# A helical minibinder against a Bacteroidales glycosyltransferase

## The starting design

The starting design is a 67-residue minibinder, rich in acidic residues and phenylalanine, for which the model finds no reliable position on the target. That target is a group 2 family glycosyltransferase from Bacteroidales, possibly a single domain of the protein.

Target: MKIVDCPKVTVVIATFNVGRTISSAIESLINQTYPNWECLVIDGGSKDNTIDILKLYKQKESRVDFISEPDNGIYDAFNKGWKKAKGEWILYLGADDFLFPSGIAELMKHSDEADVIYGDCELRFGHSSKIRGNLPITCIKYRLPACHQSFVMKRSVIERLGGFRLQYKVYGDFDLIQRAYIADFNFKETKSVISSFFVGGVSSDNISAEFERCRVMKANKSMTLPELLIIKNICLKMALKLWHIFK

Starting design: MFFDEYFNEEFFEDLSDELFEEEDPDDLSESDKEFIAFMLFLFLSDLFGGDYSDEDFEEFKRRLFKR

Modelled complex:
């Protein structure tokens, strides 16, 4: 793979008190087969050893840099990230997740034919893992077709859309990608496994997140009566909660 | 009722994907699947009304845990 044919990818990682996991995330970037990447860590003012670890990586690896200042949540950090990025393409990676060694390279095979590219991801449960195959982009009307860490998007697309909307706490990524679809940007999927996402194992009570998903769909007019979709998801979460109680 | 409008392919795809992101279906016993499907079916039936048969429940369960 030649540098002249490799558009630069900025990997943005938002961090807040993630000293236990950030090293694995950054090491997964150092191990990428794709050569033309940078990592920009946007730290929200960590109080643990996160900053000490980031300083060590900045000294060790010239493609890693960071800024640290208070923020108003993950999407505020994500907006700082794309605005400061030097790469033509942006990938957002969770501080407790990682990319497979060929992940960026597999996405970037499609860089000359799309504005947004996505692939498969691994979901890690506490005791098992499973590959989540991606879905057709038409599913964006009601859900992300892949894990956000398995997307790469042109910086110019994010800029044209105005970035992430900060009223969203959970579904800001769904909102941005949905807006990109509605604006008729070009999407391309690959069946390669790009990233590994940690599920956390135990479902928390996220009823407020379901209402936010509804607000995204209503704001973007992506689906008729999204409230009914939310009702079924609340019922599912109730069923799972009862199952955990009686199991 | 709205319930009939939402028992389409997109309904089950989203519901199954939500469940799959919460639990690994391969770790669920047949009795686990039965309990989850039954409670979910009961909640949805109560909210949207209508008379549902045992065959409706079995089809719902099959579609929820397909493959």
């Amino acid at each position: 793979m030649k540098i002249v044919d490799c558009p630069k990818v900025t990997v943005v990682i938002a961090t807040f008190n993630v000293g236990r996991t950030i090293s694995s995330a950054i090491e997964s970037l150092i191990n990428q087969t794709y050569p033309n990447w940078e990592c920009l860590v946007i730290d929200g003012g960590s109080k643990d050893n996160t900053i000490d670890i980031l300083k060590l990586y900045k000294q060790k690896e010239s493609r890693v840099d960071f800024i640290s200042e208070p923020d108003n949540g993950i999407y505020d950090a994500f907006n700082k990230g794309w605005k400061k990025a030097k790469g033509e393409w942006i990938l957002y990676l969770g501080a407790d997740d990682f990319l497979f060694p060929s992940g960026i390279a597999e996405l970037m095979k499609h860089s000359d034919e799309a504005d947004v590219i996505y692939g498969d991801c691994e979901l890690r449960f506490g005791h098992s893992s499973k590959i989540r195959g991606n879905l057709p982009i038409t599913c964006i009307k009601y859900r992300l077709p892949a894990c956000h860490q398995s997307f790469v998007m042109k910086r110019s697309v994010i800029e044209r859309l105005g970035g992430f909307r900060l009223q969203y706490k959970v579904y800001g990524d769904f909102d941005l990608i949905q807006r990109a679809y509605i604006a008729d940007f070009n999407f391309k999927e690959t069946k390669s496994v790009i990233s590994s996402f940690f599920v956390g194992g135990v479902s928390s009570d996220n009823i407020s997140a379901e209402f936010e998903r509804c607000r995204v769909m209503k704001a973007n007019k992506s689906m008729t009566l999204p409230e009914l979709l939310i009702i079924k998801n609340i019922c599912l979460k109730m069923a799972l909660k009862l199952w955990h109680i009686f199991k | 009722m709205f319930f009939d409008e939402y028992f389409n392919e997109e309904f089950f795809e989203d519901l199954s994907d939500e469940l799959f992101e919460e639990e690994d279906p391969d770790d669920l016993s047949e009795s686990d699947k039965e309990f989850i499907a039954f409670m979910l079916f009961l909640f949805l039936s109560d909210l949207f009304g209508g008379d549902y048969s045992d065959e409706d429940f079995e089809e719902f369960k099959r579609r929820l845990f397909k493959r």

All structures and shifts in binding described here are computed predictions, and none has been checked by experiment. Each round mutates the template, meaning the best design so far, and is compared with it. Mutations always refer to the binder, and target residues are identified as such.

## Helices 2 and 3 and their connecting loop

Round 1 combines L15R in helix 2 with F35W in helix 3, and the variant is less likely to bind, by the model. One mutation adds a charge and the other enlarges an aromatic ring, but neither design docks reliably, so contacts offer no explanation. Both are dropped.

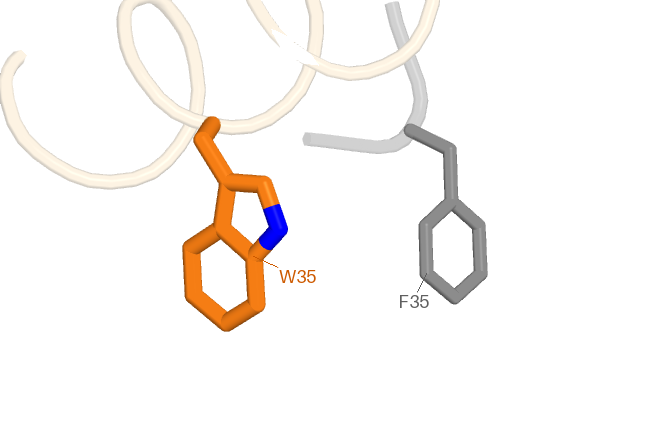
F35W, with the old binder laid onto the new pose, the old side chain gray and the new one orange; no target residue (blue in the close-ups) is near enough to be drawn. The close-ups each come from a single predicted structure, whose polar contacts are dashed; the text counts only contacts that most of the models share.

Round 2 tests E22L in helix 2, which leaves the predicted likelihood of binding about the same. The binder has no settled position with either glutamate or leucine here, and the template stays as it is.

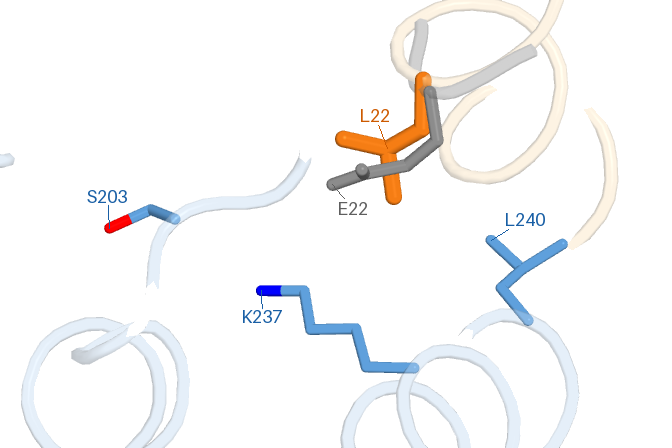
E22L with target Ser203, Lys237 and Leu240.

With E23V and D27E in the loop and F43M in helix 3, the round 3 design is more likely to bind, by the model. A defined pose now appears. Val23 rests against target Trp243, Glu27 hydrogen-bonds to target Ser128, and Met43 lies across target Cys235, Met238 and Ala239. Flexible methionine may fit this nonpolar helix surface more easily than a rigid ring, although no single mutation can be credited. All three enter the template.

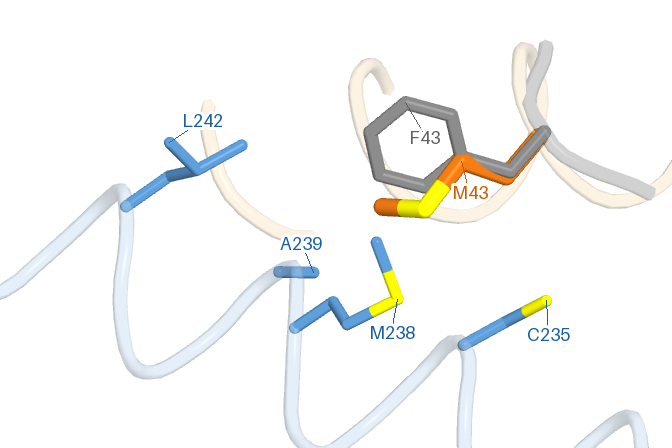
F43M with target Cys235, Met238, Ala239 and Leu242.

Round 4 pairs E27N in the loop with I36V in helix 3, and the model rates binding as less likely. In the template, Glu27 bonds to target Ser128 and Ile36 covers target Leu240 and Trp243. Both replacements are shorter and may fail to reach these partners. The pose becomes uncertain, and the pair is discarded.

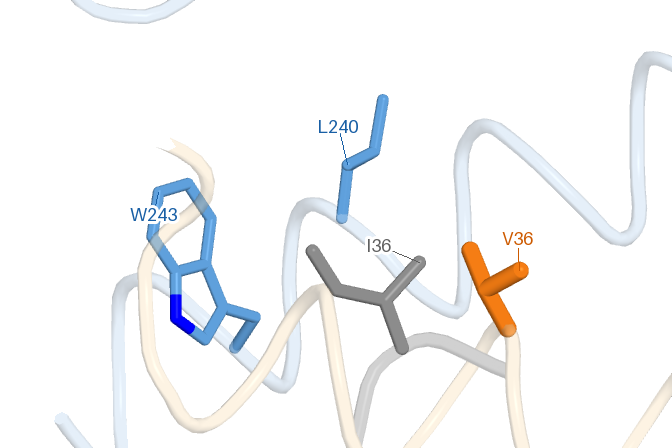
I36V, with the variant laid onto the earlier design's pose, beside target Leu240 and Trp243.

L40Q, in helix 3, makes binding far less likely in the round 5 prediction. Leu40 sits against target Cys235 and Leu236, whereas the glutamine variant has no dependable pose. Burying a polar amide on this hydrophobic patch probably costs hydration that the target cannot replace. Leucine is retained.

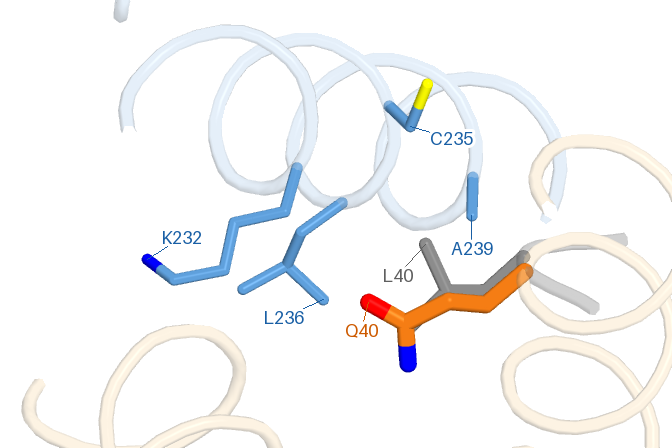
L40Q, with the variant laid onto the earlier design's pose, beside target Lys232, Cys235, Leu236 and Ala239.

In round 6, the loop mutation D24S lowers the modelled likelihood of binding. Asp24 touches target Phe125 and hydrogen-bonds to target Ser128, but with serine the binder's placement is unresolved. The shorter, neutral side chain may be unable to tie the two loops together, and Asp24 stays.

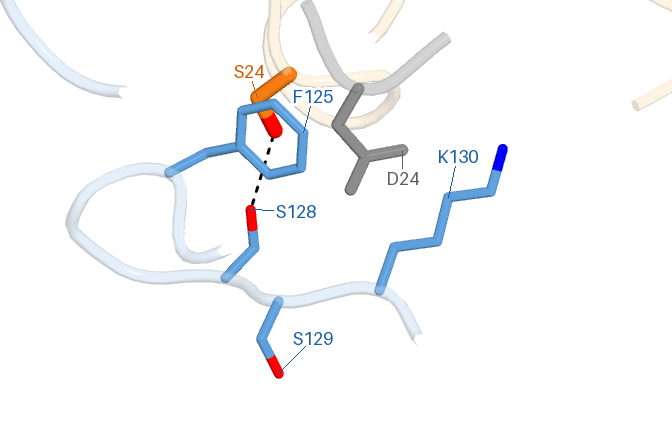
D24S with target Phe125, Ser128, Ser129 and Lys130.

Round 7 introduces D32H in helix 3, and the design is less likely to bind, by the model. Asp32 lies against target Trp243 and hydrogen-bonds to it, while the histidine variant lacks a clear pose. A compact carboxylate is plausibly the better partner for the indole NH. The mutation is dropped.

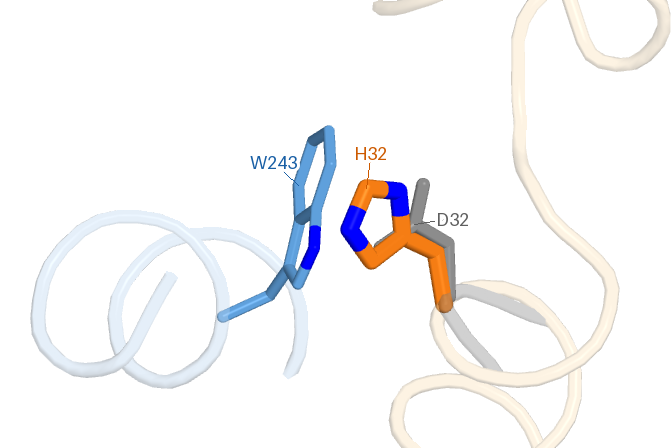
D32H with target Trp243.

## Helix 2 and the C-terminal part of helix 3

Round 8 applies E22L to the current template, and binding becomes more likely, by the model. Glu22 forms a salt bridge with target Lys237 and touches target Leu240. Leu22 gives up the charge pair but contacts both residues, presumably using the lysine's hydrocarbon stem, while binder Val23 loses target Trp243. The contrast with round 2 suggests that the leucine helps only once the binder has a defined position. It is carried forward.

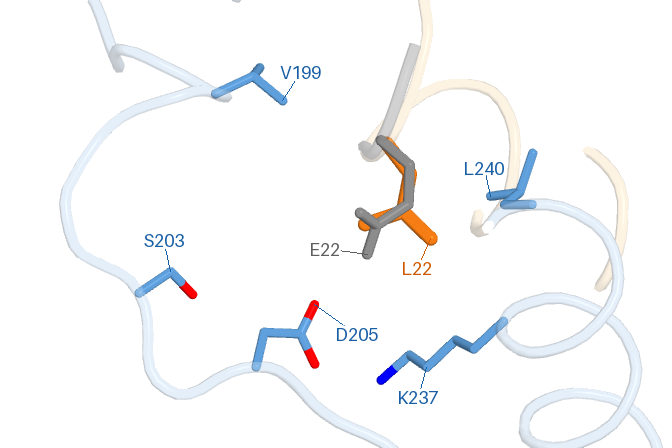
E22L with target Val199, Ser203, Asp205, Lys237 and Leu240.

F20A in helix 2 and L47I in helix 3 together raise the predicted likelihood of binding in round 9. Phe20 only grazes target Leu123, Phe125 and Lys130, and alanine keeps light contact with the first two, so the ring seems dispensable. Leu47 skims target Ile231 and Cys235, whereas Ile47 settles against Ile231. Elsewhere, binder Glu18 gains contact with target Arg143, and binder Asp14 loses its salt bridge to target Arg213. Both mutations are kept, with their separate effects unknown.

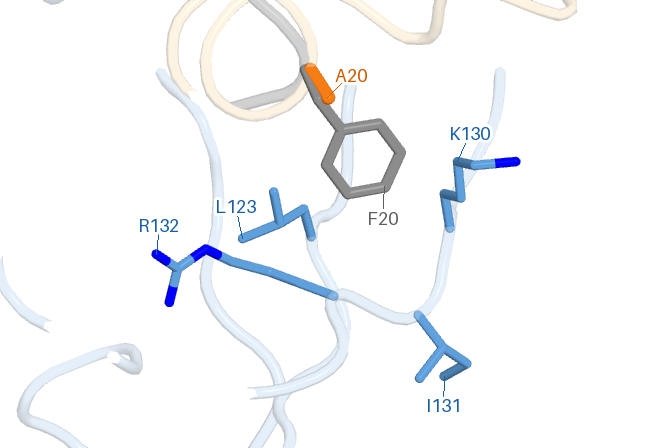
F20A with target Leu123, Lys130, Ile131 and Arg132.

Round 10 reverses a charge in helix 2 with E13K, and the model finds the variant more likely to bind. Glu13 has no stable partner, Lys13 merely brushes target Leu135, and binder Phe48 loses its close contact with target Ile231. These changes do not explain the gain, though lysine might ease repulsion among the helix's many acidic residues. Lys13 joins the template.

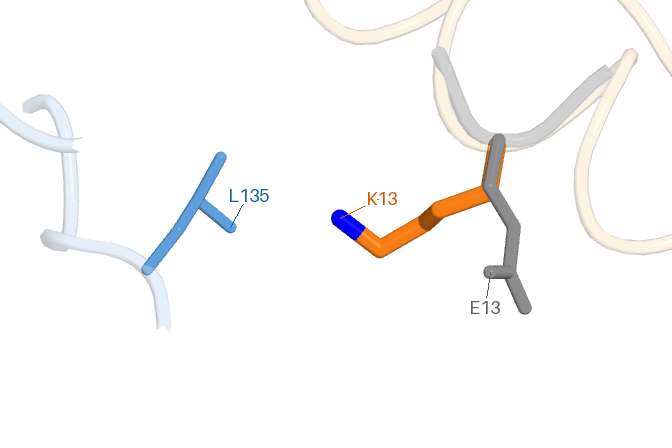
E13K with target Leu135.

## Aromatic positions and the loop

Round 11 combines V23A in the loop with F35Y in helix 3, giving a design far less likely to bind, by the model. In the template, Val23 contacts target Leu240, and Phe35 nestles among target Leu242, Trp243 and Phe246. The variant no longer docks reliably. Either the lost valine bulk or a hydroxyl in a nonpolar cluster could be responsible, and neither mutation is kept.

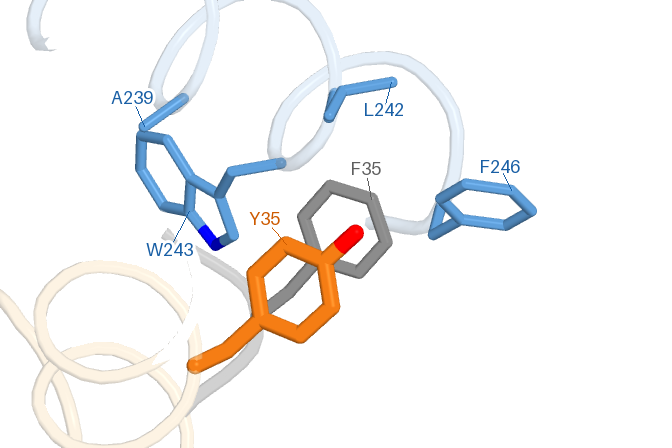
F35Y with target Ala239, Leu242, Trp243 and Phe246.

In round 12, F11H in helix 2 and E27D in the loop make predicted binding far less likely. His11 keeps the contact of Phe11 with target Lys232 and adds target Leu229. Asp27 hydrogen-bonds to target Ser128, which Glu27 now simply touches. Binder Glu10 also reaches target Tyr142, and binder Asp14 gains target Leu229 and a salt bridge to target Arg213. These added contacts do not account for the decline, and the pair is rejected.

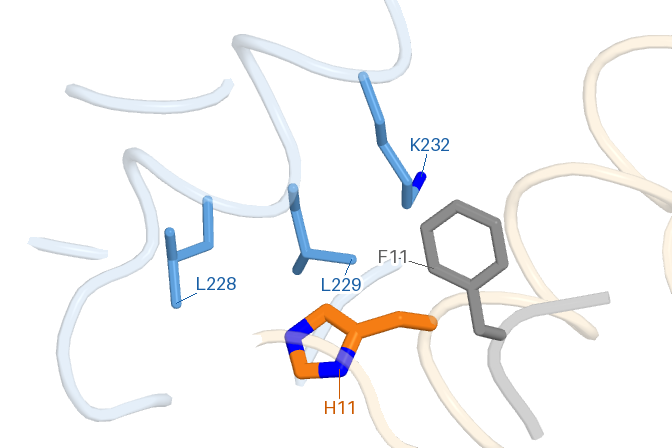
F11H with target Leu228, Leu229 and Lys232.

F48L, in helix 3, is less likely to bind in the round 13 prediction. Phe48 makes glancing contact with target Leu228, while the smaller leucine holds no steady contact. Reduced reach may contribute, although so light a contact is weak evidence. Phe48 remains.

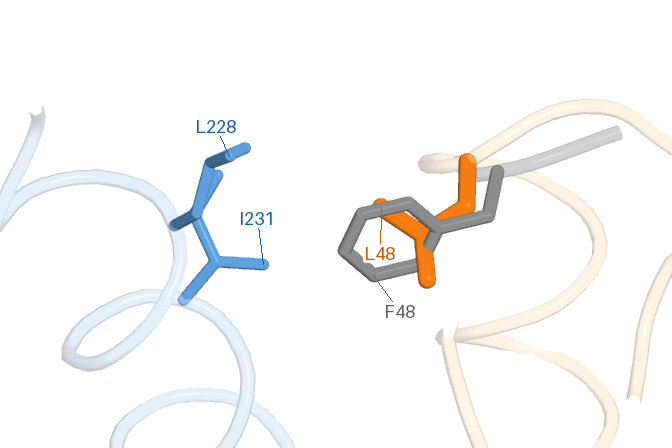
F48L with target Leu228 and Ile231.

## The hydrophobic face and its polar border

Round 14 brings together L40I in helix 3 and D54F in helix 4, and the design is more likely to bind, by the model. Ile40 keeps the leucine's contacts with target Cys235 and Leu236 and adds target Ala239, consistent with the nonpolar preference suggested by L40Q. Binder Tyr6 gains a hydrogen bond to the backbone of target Leu228. Position 54 has no lasting target contact before or after, but an indirect effect cannot be excluded. Both mutations are adopted.

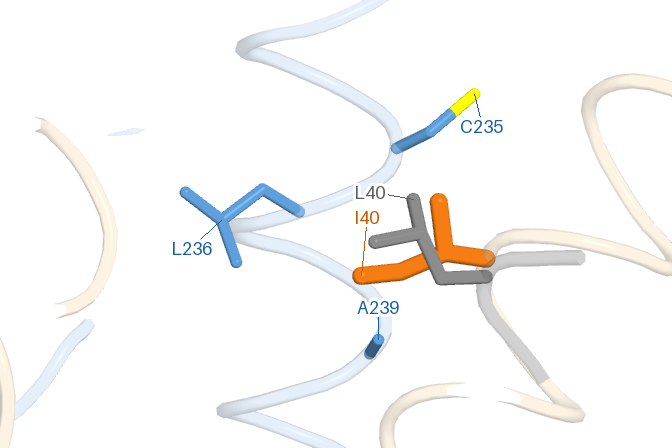
L40I with target Cys235, Leu236 and Ala239.

With E21I in helix 2, the round 15 variant is far less likely to bind, by the model. Glu21 lies against target Leu123 and Arg132 and forms salt bridges with target Arg132 and Arg143. Isoleucine retains only a nonpolar contact with Arg132, so the lost charge pairing is the probable cause. Binder Tyr6 also loses its hydrogen bond, and binder Leu22 loses target Val202. Glu21 is retained.

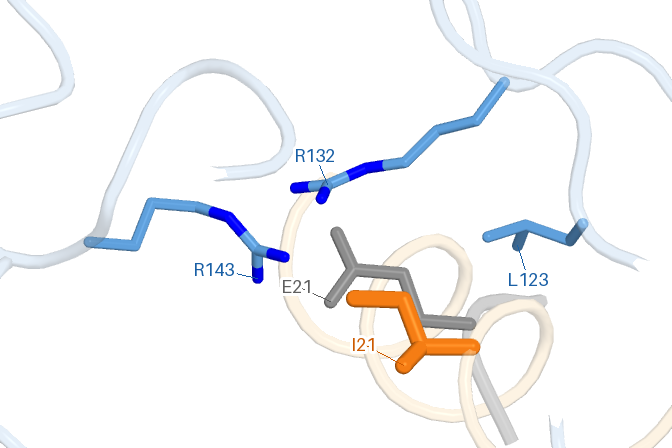
E21I with target Leu123, Arg132 and Arg143.

Round 16 places L19F and L22E in helix 2, and the modelled likelihood of binding falls sharply. Phe19 adds target Leu240 to the leucine's contact with target Leu236. Glu22 still touches target Lys237 and Leu240 and restores the salt bridge, but loses target Val202. Binder Val23 comes away from target Leu240, and binder Tyr6 from target Leu228. The reversal at position 22 agrees with round 8, though crowding by Phe19 may also contribute. Both are discarded.

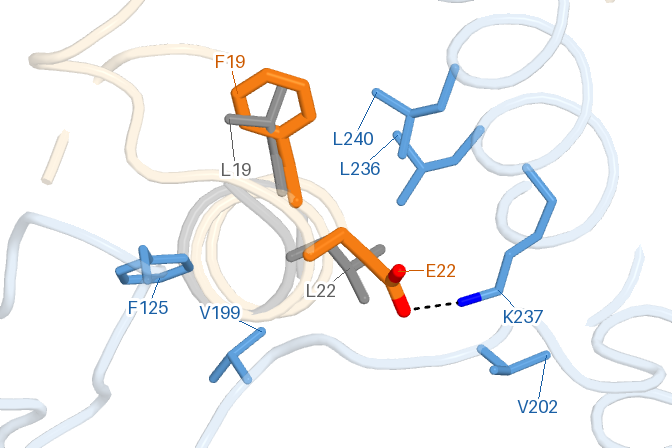
L22E and L19F with target Phe125, Val199, Val202, Leu236, Lys237 and Leu240.

Round 17 combines D4E in helix 1, A20S in helix 2 and F48L in helix 3, and the design is about as likely to bind as the template, by the model. Position 4 remains without a steady partner, and Ser20 adds a faint touch on target Lys130 to those on target Leu123 and Phe125. Leu48 loses the contacts Phe48 now makes with target Leu228 and Ile231, while binder Glu18 and Leu22 lose target Arg143 and Val202, respectively. The other mutations or the changed template may mask the penalty of round 13. None is carried forward.

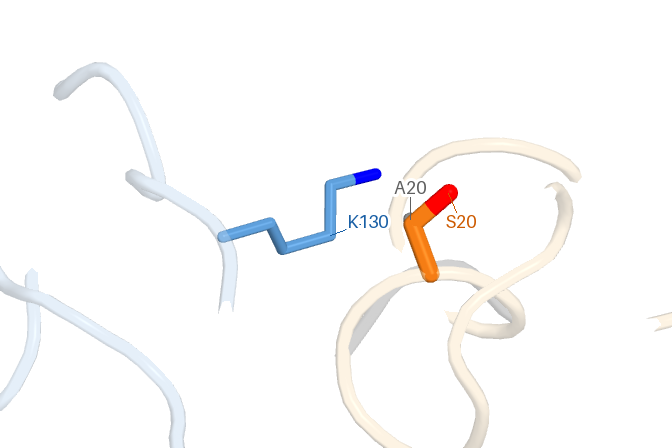
A20S with target Lys130.

## The assembled interface

The best design overall is the round 14 template, which carries E13K, F20A, L22 in place of glutamate (E22L), E23V, D27E, L40I, F43M, L47I and D54F. It has a confidently modelled interface and is predicted to be far more likely to bind than the starting design.

Final design: MFFDEYFNEEFFKDLSDELAELVDPDELSESDKEFIAFMIFLMLSDIFGGDYSFEDFEEFKRRLFKR

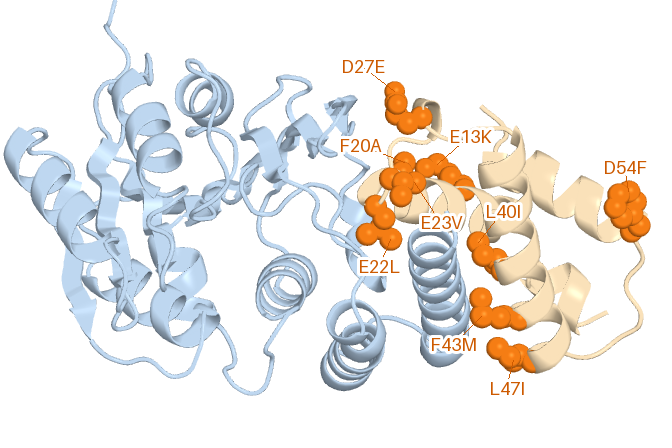
The whole final complex, with the target pale blue, the binder pale orange and side chains that differ from the start as orange spheres.

## What the predictions favor

The predictions favor broad nonpolar coverage of the target's helical surface from Leu228 to Trp243. Binder helix 3 supplies Phe35, Ile36, Met39, Ile40, Met43, Leu44, Ile47 and Phe48, joined by Phe11, Leu15, Leu19 and Leu22 from helix 2 and Val23 and Leu28 from the loop. Single mutations support a hydrophobic side chain at position 40, leucine at 22 once the binder is docked and, less firmly, phenylalanine at 48. The other assignments rest on modelled contacts or combined mutations.

Around this face, the model favors acidic residues with specific partners. Binder Glu21 pairs with target Arg132 and Arg143, while binder Asp24 and Asp32 hydrogen-bond to target Ser128 and Trp243, respectively. Binder Asp14, Glu18 and Asp26 add salt bridges that are not tested by mutation. At the margin, binder position 13 prefers lysine to glutamate, and a small residue suffices at position 20.

The predictions argue against placing polar groups on the hydrophobic face or replacing the acids at binder positions 21, 24 and 32. They also caution against judging a mutation by its added contacts alone, since a variant can gain contacts and still be far less likely to bind, by the model.